A tyrosine, a glutamate and two arginines: reading one antibody interface

Let us begin with a tyrosine. It sits in a helix of a GGDEF domain-containing protein from Marinobacter, our target, with a glutamate right beside it and arginines close by. It offers an aromatic ring and a hydroxyl group in a strongly charged neighborhood, so a binder had to satisfy both greasy and charged partners. GGDEF domains are best known for making the bacterial messenger cyclic di-GMP.

Nothing here was measured: the complexes were predicted, and binding was judged by computed scores of their interfaces.

The target sequence: MSVIAIDFDHFKAVNDTHGHNVGDPVLVEVASVFRQFSRDRDLVARFGGEEFVILLPGADLAEAFGCAERIRNAVEAMIIDGGDGLAVQVTVSVGVAEVNPLLESVEGAVKRADRSLYEAKAGGRNRVCGYDVPAGKALPT

The starting antibody, heavy then light variable domain: VH: QVQLVQSGAEVKKPGSSVKVSCKASGGDFEDSITSWVRQAPGQGLEWMGGIFLSSGRTNYAQKFQGRVTITADESTSTAYMELSSLRSEDTAVYYCAREPYEGDYLAFWGQGTLVTVSS VL: DIQMTQSPSSLSASVGDRVTITCRASQSIGDYLNWYQQKPGKAPKLLIYAASNLESGVPSRFSGSGSGTDFTLTISSLQPEDFATYYCQQNDGQPITFGQGTKVEIK

Co-folded model of the target and the binder:
């Protein structure tokens, strides 16, 4: 199992510049991409206004990273109709982690995915970071 | 509160290397970013690079790529910046600064370390 | 890299004056803009984060405004202890970058 944590880049700026009448449809349109790239057994969950988590049963870190990059690329390529001739573009930052059932719970992997998401945002946004921990090493807590 | 204490001033010859330490006390060391910022005499602030303390991953400003190495030792709560192939224009005060987790600002600063490069 | 341009590079003002310093980003950075004060021989000190939020312990005469590309630091009534150099800094992501600084001299 792997975890994908997603946050919208500069979404507050979209709302501050164009209002919630533009920001809310943008959120909905982009969230549909998360479901489009998810399989039937995957779980897409919303955590707060613009934060999303995807659980990928049976996926390893490489598969989760590949899925996350496809999502990031698809969102980057979107042009969203904001009304009145307004075209809106957004990006996402993404963190991924593979659950190690010998060392952690799913909640622990979600926390590591969230830390990788923060690294993606702080490192320049519009990117995927993965928490790569070789077998037998202690995981950060 | 968090305090950052840096190693003392150094005088170096051109072509040598310097390694500056930054010890943190108080607060949580993990889940933050330690950045290194330098200031040449009479000049502005210049970001050199940073380390994500949770993962150990580093990013460097392109200007310093290949000459700077930033590391951290979690057991001593100490970050290090090493600058190699020193030149006279590397004469500056070197600061460590720390971003709290999800803070997106340099909240805590070390006292600075003067590095003088003279022939 | 995101370039940060401050204006003016220096100014002289009297105690009690209103001082305004501007900062322009080469691209939109949302509200990921911080202001620092640096006194001679000292490390920089955070004044304002996220464009407009005062750091704890910073006097209320300091204020920040702006979003996107254009930002302003205002000192409503300049005090003798406000002699310093002020820097804006974007933290939209690494590499983080600073403005060139604004030196404030008190007459």

Residues are numbered sequentially along each chain. H: and L: mark the binder's heavy and light chains; a residue with no prefix belongs to the target. The tyrosine is Y118. In the starting model, H:I33, H:Y101 and H:E102 lay against it, while H:E102 also brought its negative charge close to that of D114. H:D31 formed a salt bridge with R115, and H:R57 formed one with E119. H:F52 covered E119 and A122. On the light chain, L:D31 paired with K12, L:D92 with R125, and L:Y32 lay against H10 and R125.

(1) The first candidate carried three substitutions, H:R57N, H:Y101F and L:Q94L. It was strongly disfavored by the calculation, and the starting design stayed in place. H:R57 had held E119 by charge, H:Y101 had rested on Y118, and L:Q94 had shared a backbone hydrogen bond with A122. The new complex was not modelled reliably, so its contacts could not say which change mattered.

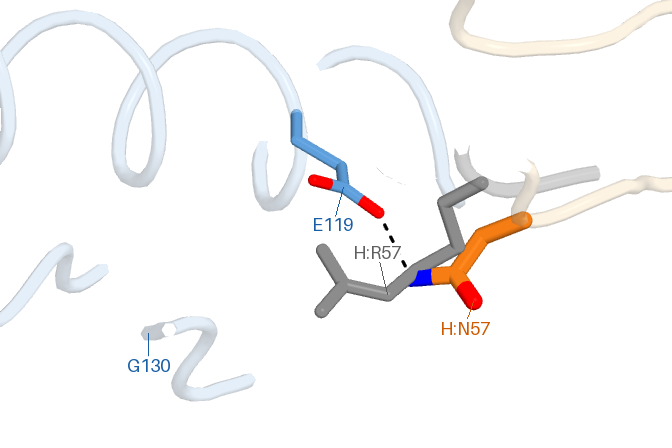
H:R57N, with the old side chain in gray, the new one in orange, and target residues E119 and G130 in blue. These views use one predicted model apiece and draw its polar contacts as dashes; a bond that most other predictions lack is treated as absent in the text.

(2) Next came H:S54T, H:N59D and L:D31I together. Predicted affinity decreased greatly, and the starting design was kept. H:S54 and H:N59 had made only light contact, near Y131 and G123, but L:D31 had formed a salt bridge with K12. Isoleucine carries no charge, so losing that pairing may have contributed, though no dependable pose was available to confirm it.

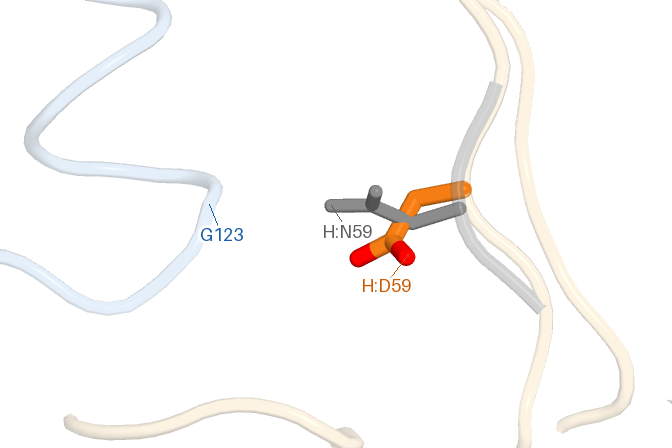
H:N59D laid onto the earlier design's pose, near target residue G123.

(3) This candidate paired H:S54T with H:S55N. Computed binding was essentially unchanged, and the starting design was not replaced. H:T54 still made only slight contact, now with R115, Y131 and P134, and H:N55 kept the hydrogen bond that H:S55 had made to E119. Serine and asparagine are both polar, which probably explains why that bond survived. Elsewhere, H:E99 gained a hydrogen bond to Y118 while L:Q94 drew away from G123.

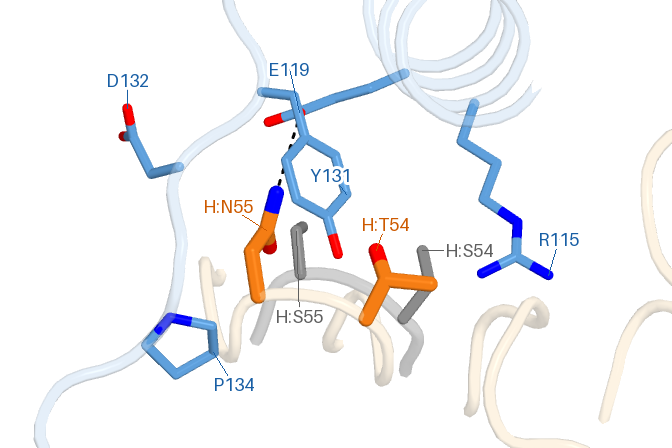
H:S54T and H:S55N, with target residues R115, E119, Y131, D132 and P134.

(4) Three substitutions arrived at once: H:S54F, H:E102G and H:G103E. Together they were predicted to boost binding, and this candidate became the best design so far. H:F54 now lay against R115, where serine had scarcely reached the target. The backbones of H:P100 and H:E103 hydrogen bonded to Y118, and the H:Y101 side chain bonded to the backbone of D114 and R115. Removing the negative charge of H:E102 from beside D114 may have helped, but the three changes were not separated.

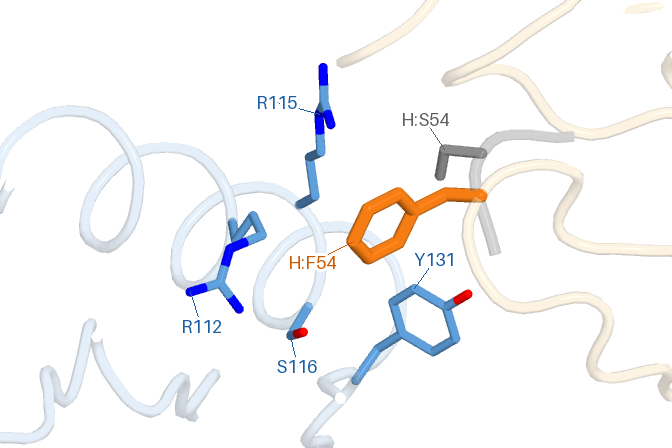
H:S54F, with target residues R112, R115, S116 and Y131.

(5) Onto that design went H:F52N and H:E103V. The pair was predicted to be very harmful, and the best design so far stood. H:F52 had covered E119 and A122, and the backbone of H:E103 had bonded to Y118. Asparagine is smaller and has no aromatic ring, so lost coverage at position 52 is a plausible cause. The candidate's own pose was too uncertain to test that.

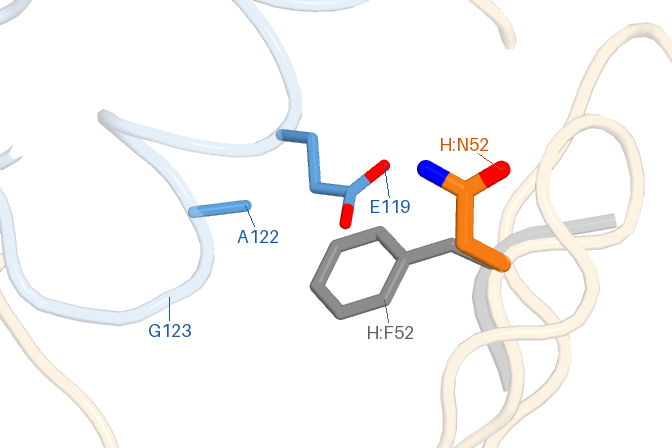
H:F52N laid onto the earlier design's pose, with target residues E119, A122 and G123.

(6) Here H:F54L, H:Y101F and L:G93T were combined. The calculation disfavored them heavily, and nothing was carried forward. H:Y101 had been bonding to D114, through both its side chain and its backbone, and to the backbone of R115. Phenylalanine keeps the ring but has no hydroxyl, so those hydrogen bonds could not be made, a likely part of the loss. H:F54 had lain against R115, and L:G93 had only brushed the target.

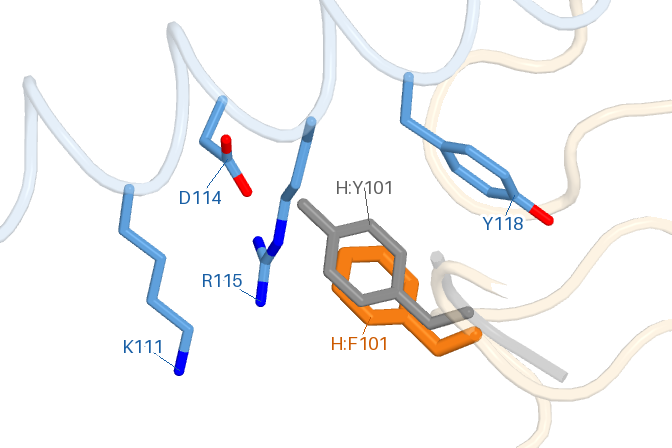
H:Y101F laid onto the earlier design's pose, with target residues K111, D114, R115 and Y118.

(7) The next candidate changed one residue on each chain, H:F54V and L:Y32E. Computed binding went down sharply, so the best design so far was retained. H:F54 had rested on R115, and L:Y32 on H10 and R125. Valine is smaller and not aromatic, which may have cost the contact with R115. Without a trustworthy pose, the light-chain change could not be cleared of blame.

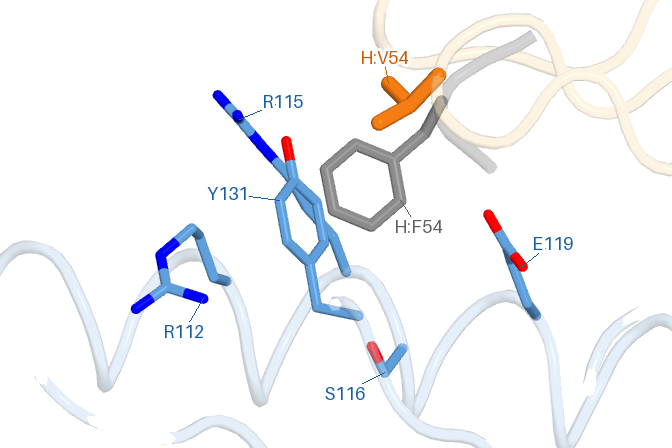
H:F54V, with target residues R112, R115, S116, E119 and Y131.

(8) H:F52Y and H:Y101L came as a pair. They were predicted to diminish binding by a large margin and were not adopted. This time the pose was readable. H:Y52 covered E119 and A122 just as phenylalanine had, and H:L101 still lay against R115 and Y118, but the hydrogen bonds to D114 and R115 were gone. Leucine has no polar group to make them, the most plausible reason for the drop.

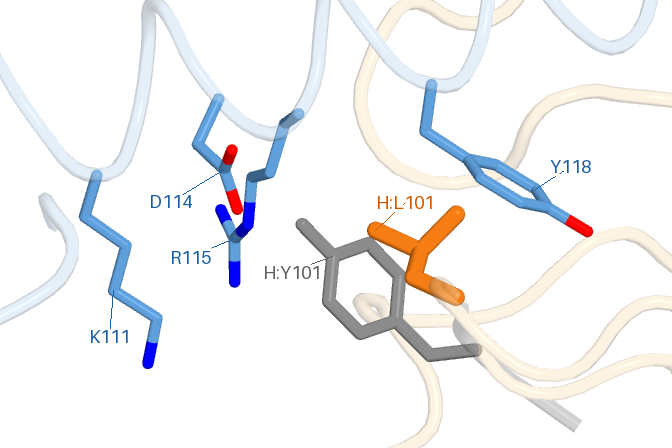
H:Y101L, with target residues K111, D114, R115 and Y118.

(9) Then H:D31V was joined by H:Y101N. Predicted affinity fell a long way, and the best design so far did not change. H:D31 had formed the salt bridge with R115, and H:Y101 had combined ring contact with hydrogen bonds. An uncharged valine cannot pair with an arginine, so that loss probably weighed on the result. How much belonged to H:Y101N could not be told.

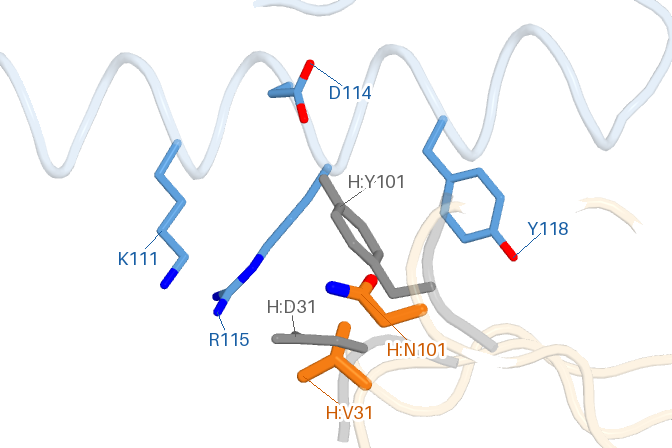
H:D31V and H:Y101N laid onto the earlier design's pose, with target residues K111, D114, R115 and Y118.

(10) Another triple followed: H:N59W, H:Y101D and H:G102S. On balance it was predicted to be harmless, neither better nor worse, so it was not carried forward. The binder shifted on the target. H:D101 lost steady contact, and the salt bridge from H:R57 to E119 disappeared. In exchange, H:W59 covered E119 and A122, H:S102 met Y118, and H:F52 moved onto R115 and Y118. The large aromatic tryptophan may have offset part of what was lost.

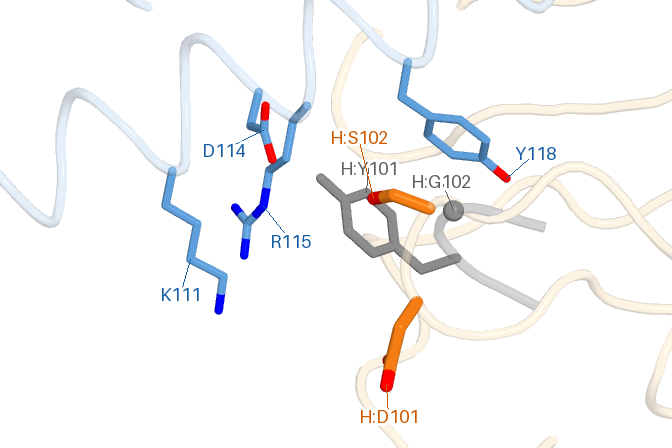
H:Y101D and H:G102S, with target residues K111, D114, R115 and Y118.

(11) This candidate combined H:G102E, L:D31H and L:Y32W. It was strongly disfavored by the calculation, and the best design so far held. H:G102E returned a negative charge to the neighborhood of D114, a possible source of repulsion. On the light chain, L:D31 had been only lightly in touch with K12, while L:Y32 had covered H10 and R125. No reliable pose showed which of the three did the damage.

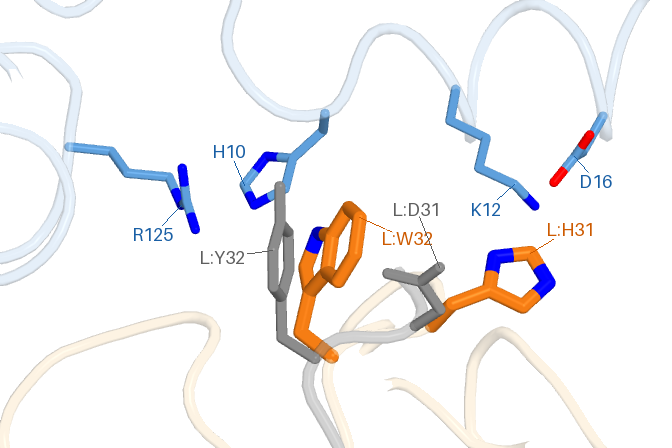
L:D31H and L:Y32W laid onto the earlier design's pose, with target residues H10, K12, D16 and R125.

(12) H:F54L returned, now beside H:R57Y. The two were predicted to be very harmful together, and neither was kept. H:F54 had lain against R115; H:R57 had paired with E119 and hydrogen bonded to the backbone of G130. Leucine is greasy but lacks the aromatic ring, which may matter next to an arginine. The effect of H:R57Y could not be separated from it.

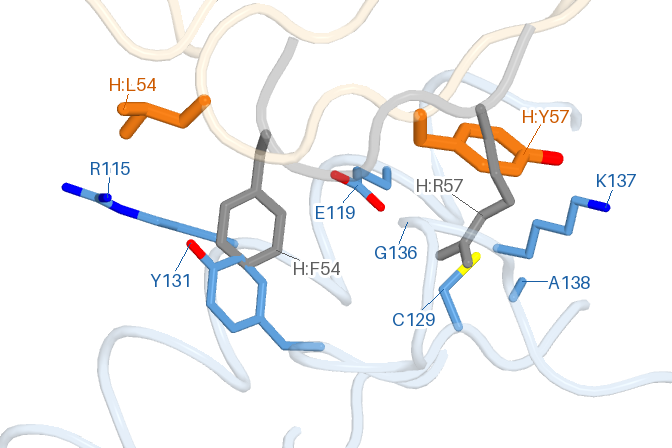
H:F54L and H:R57Y, with target residues R115, E119, C129, Y131, G136, K137 and A138.

(13) H:R57N reappeared, this time with L:Y32D. Computed binding stayed level, and the best design so far was left as it was. H:N57 gave up the salt bridge but hydrogen bonded to E119 and rested against it. L:D32 gave up the ring but formed a salt bridge with R125, while L:D92 lost some of its contact with H10. New polar contacts seem to have roughly paid for the old ones.

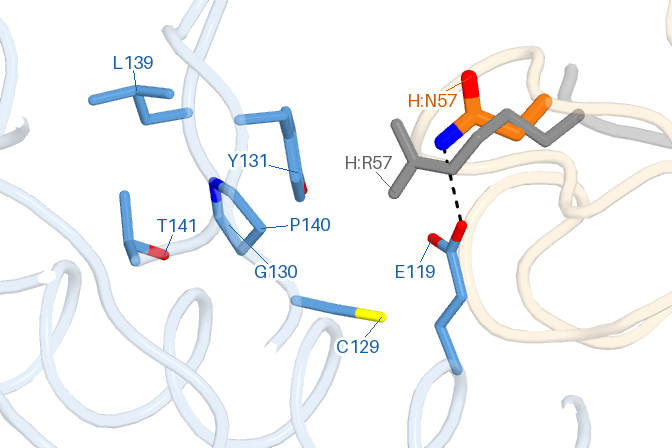
H:R57N, with target residues E119, C129, G130, Y131, L139, P140 and T141.

(14) Two neighbors on the light chain changed together, L:N91R and L:D92W. Predicted affinity decreased severely, and the pair was dropped. L:D92 had held R125 by a salt bridge and a backbone hydrogen bond, and had also bonded to H10. Replacing that negative charge with tryptophan, while adding an arginine nearby, left positive facing positive, a plausible reason for the failure.

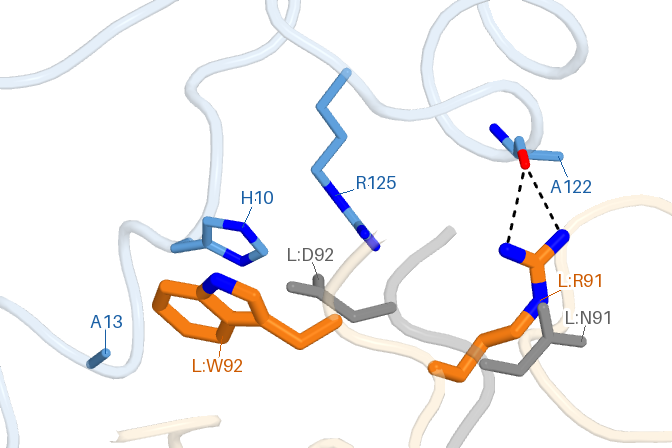
L:N91R and L:D92W, with target residues H10, A13, A122 and R125.

(15) H:F54M was tried with L:D31P. The calculation disfavored the combination by a wide margin, and the best design so far remained. H:F54 had been resting on R115, and L:D31 had touched K12 only lightly. Methionine is nonpolar but not aromatic, so the missing ring may again have counted. The uncertain pose left the share of L:D31P open.

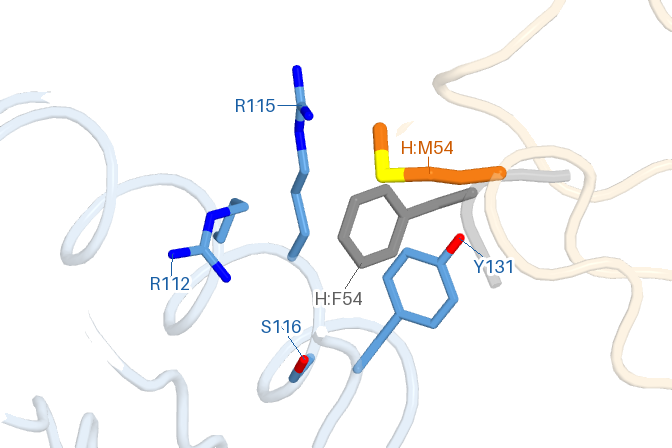
H:F54M laid onto the earlier design's pose, with target residues R112, R115, S116 and Y131.

(16) H:R57N came back once more, partnered with L:G30Y. This pair was predicted to be helpful and became the best design so far. H:N57 again hydrogen bonded to E119. L:G30 had made no steady contact, whereas L:Y30 lay against H10 and A13 and hydrogen bonded to H10. An aromatic, polar side chain where glycine had offered none probably contributed, though the two changes were never separated.

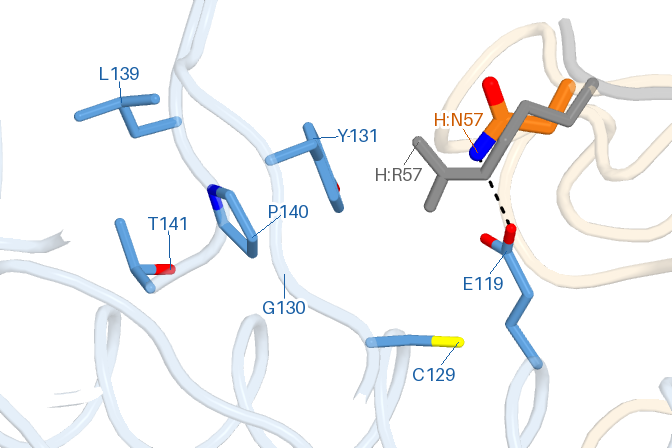
H:R57N, with target residues E119, C129, G130, Y131, L139, P140 and T141.

(17) The last candidate joined H:F52Y to H:D104L. It was favored by the calculation and was carried forward. H:Y52 still covered E119 but no longer A122, which H:L104 now covered instead. Leucine against alanine is a nonpolar match, a likely benefit, whereas H:D104 had only grazed R125. H:Y101 also reached K111, and H:E99 hydrogen bonded to Y118.

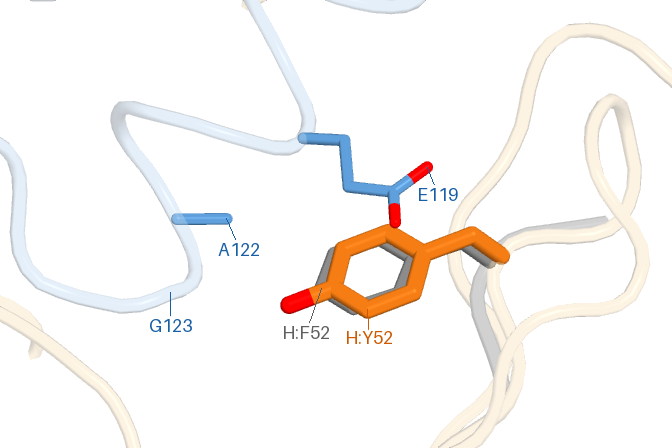
H:F52Y, with target residues E119, A122 and G123.

That candidate finished as the best overall, with predicted binding far better than the starting design's, although its modelled interface was only moderately confident. Its sequence: VH: QVQLVQSGAEVKKPGSSVKVSCKASGGDFEDSITSWVRQAPGQGLEWMGGIYLFSGNTNYAQKFQGRVTITADESTSTAYMELSSLRSEDTAVYYCAREPYGELYLAFWGQGTLVTVSS VL: DIQMTQSPSSLSASVGDRVTITCRASQSIYDYLNWYQQKPGKAPKLLIYAASNLESGVPSRFSGSGSGTDFTLTISSLQPEDFATYYCQQNDGQPITFGQGTKVEIK

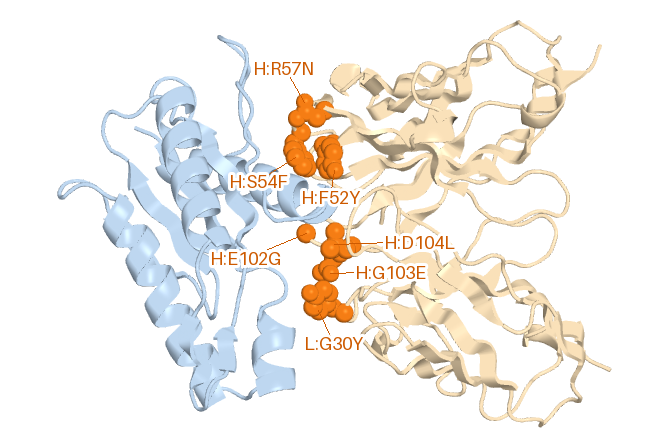
The whole final complex, with the target in pale blue, the binder in pale orange, and the side chains that differ from the start as orange spheres.

What does this target want from a binder? The predictions favor a heavy chain centered on Y118 and its charged neighbors. Position H:101 is best served by tyrosine, which offers both a ring and a hydroxyl: phenylalanine, leucine and asparagine all appeared in losing candidates, and aspartate broke even only in a shifted pose. Position H:54 favors phenylalanine beside R115; leucine, valine and methionine all fell short, though always with other changes. An aromatic residue also suits H:52, against E119.

Charge should be matched. A negative residue at H:31 suits R115, and one at L:92 suits R125. H:E30 also paired with K137 in the final model. Facing E119, H:57 accepted arginine or asparagine, while tyrosine appeared only in a failed pair. At L:31, every replacement for aspartate came in a losing candidate, so keeping it is the cautious choice.

The light chain favors tyrosine at L:30, near H10 and A13. Tyrosine at L:32 is a sound default; aspartate was tolerated once, but glutamate and tryptophan were in losing sets. Leucine at H:104 suits A122.

What to avoid is a negative charge at H:102 near D114, a positive or neutral replacement for L:D92, and the loss of aromatic rings at H:52 or H:54. Most of these substitutions traveled in company, so each lesson is a computed tendency still waiting for an experiment.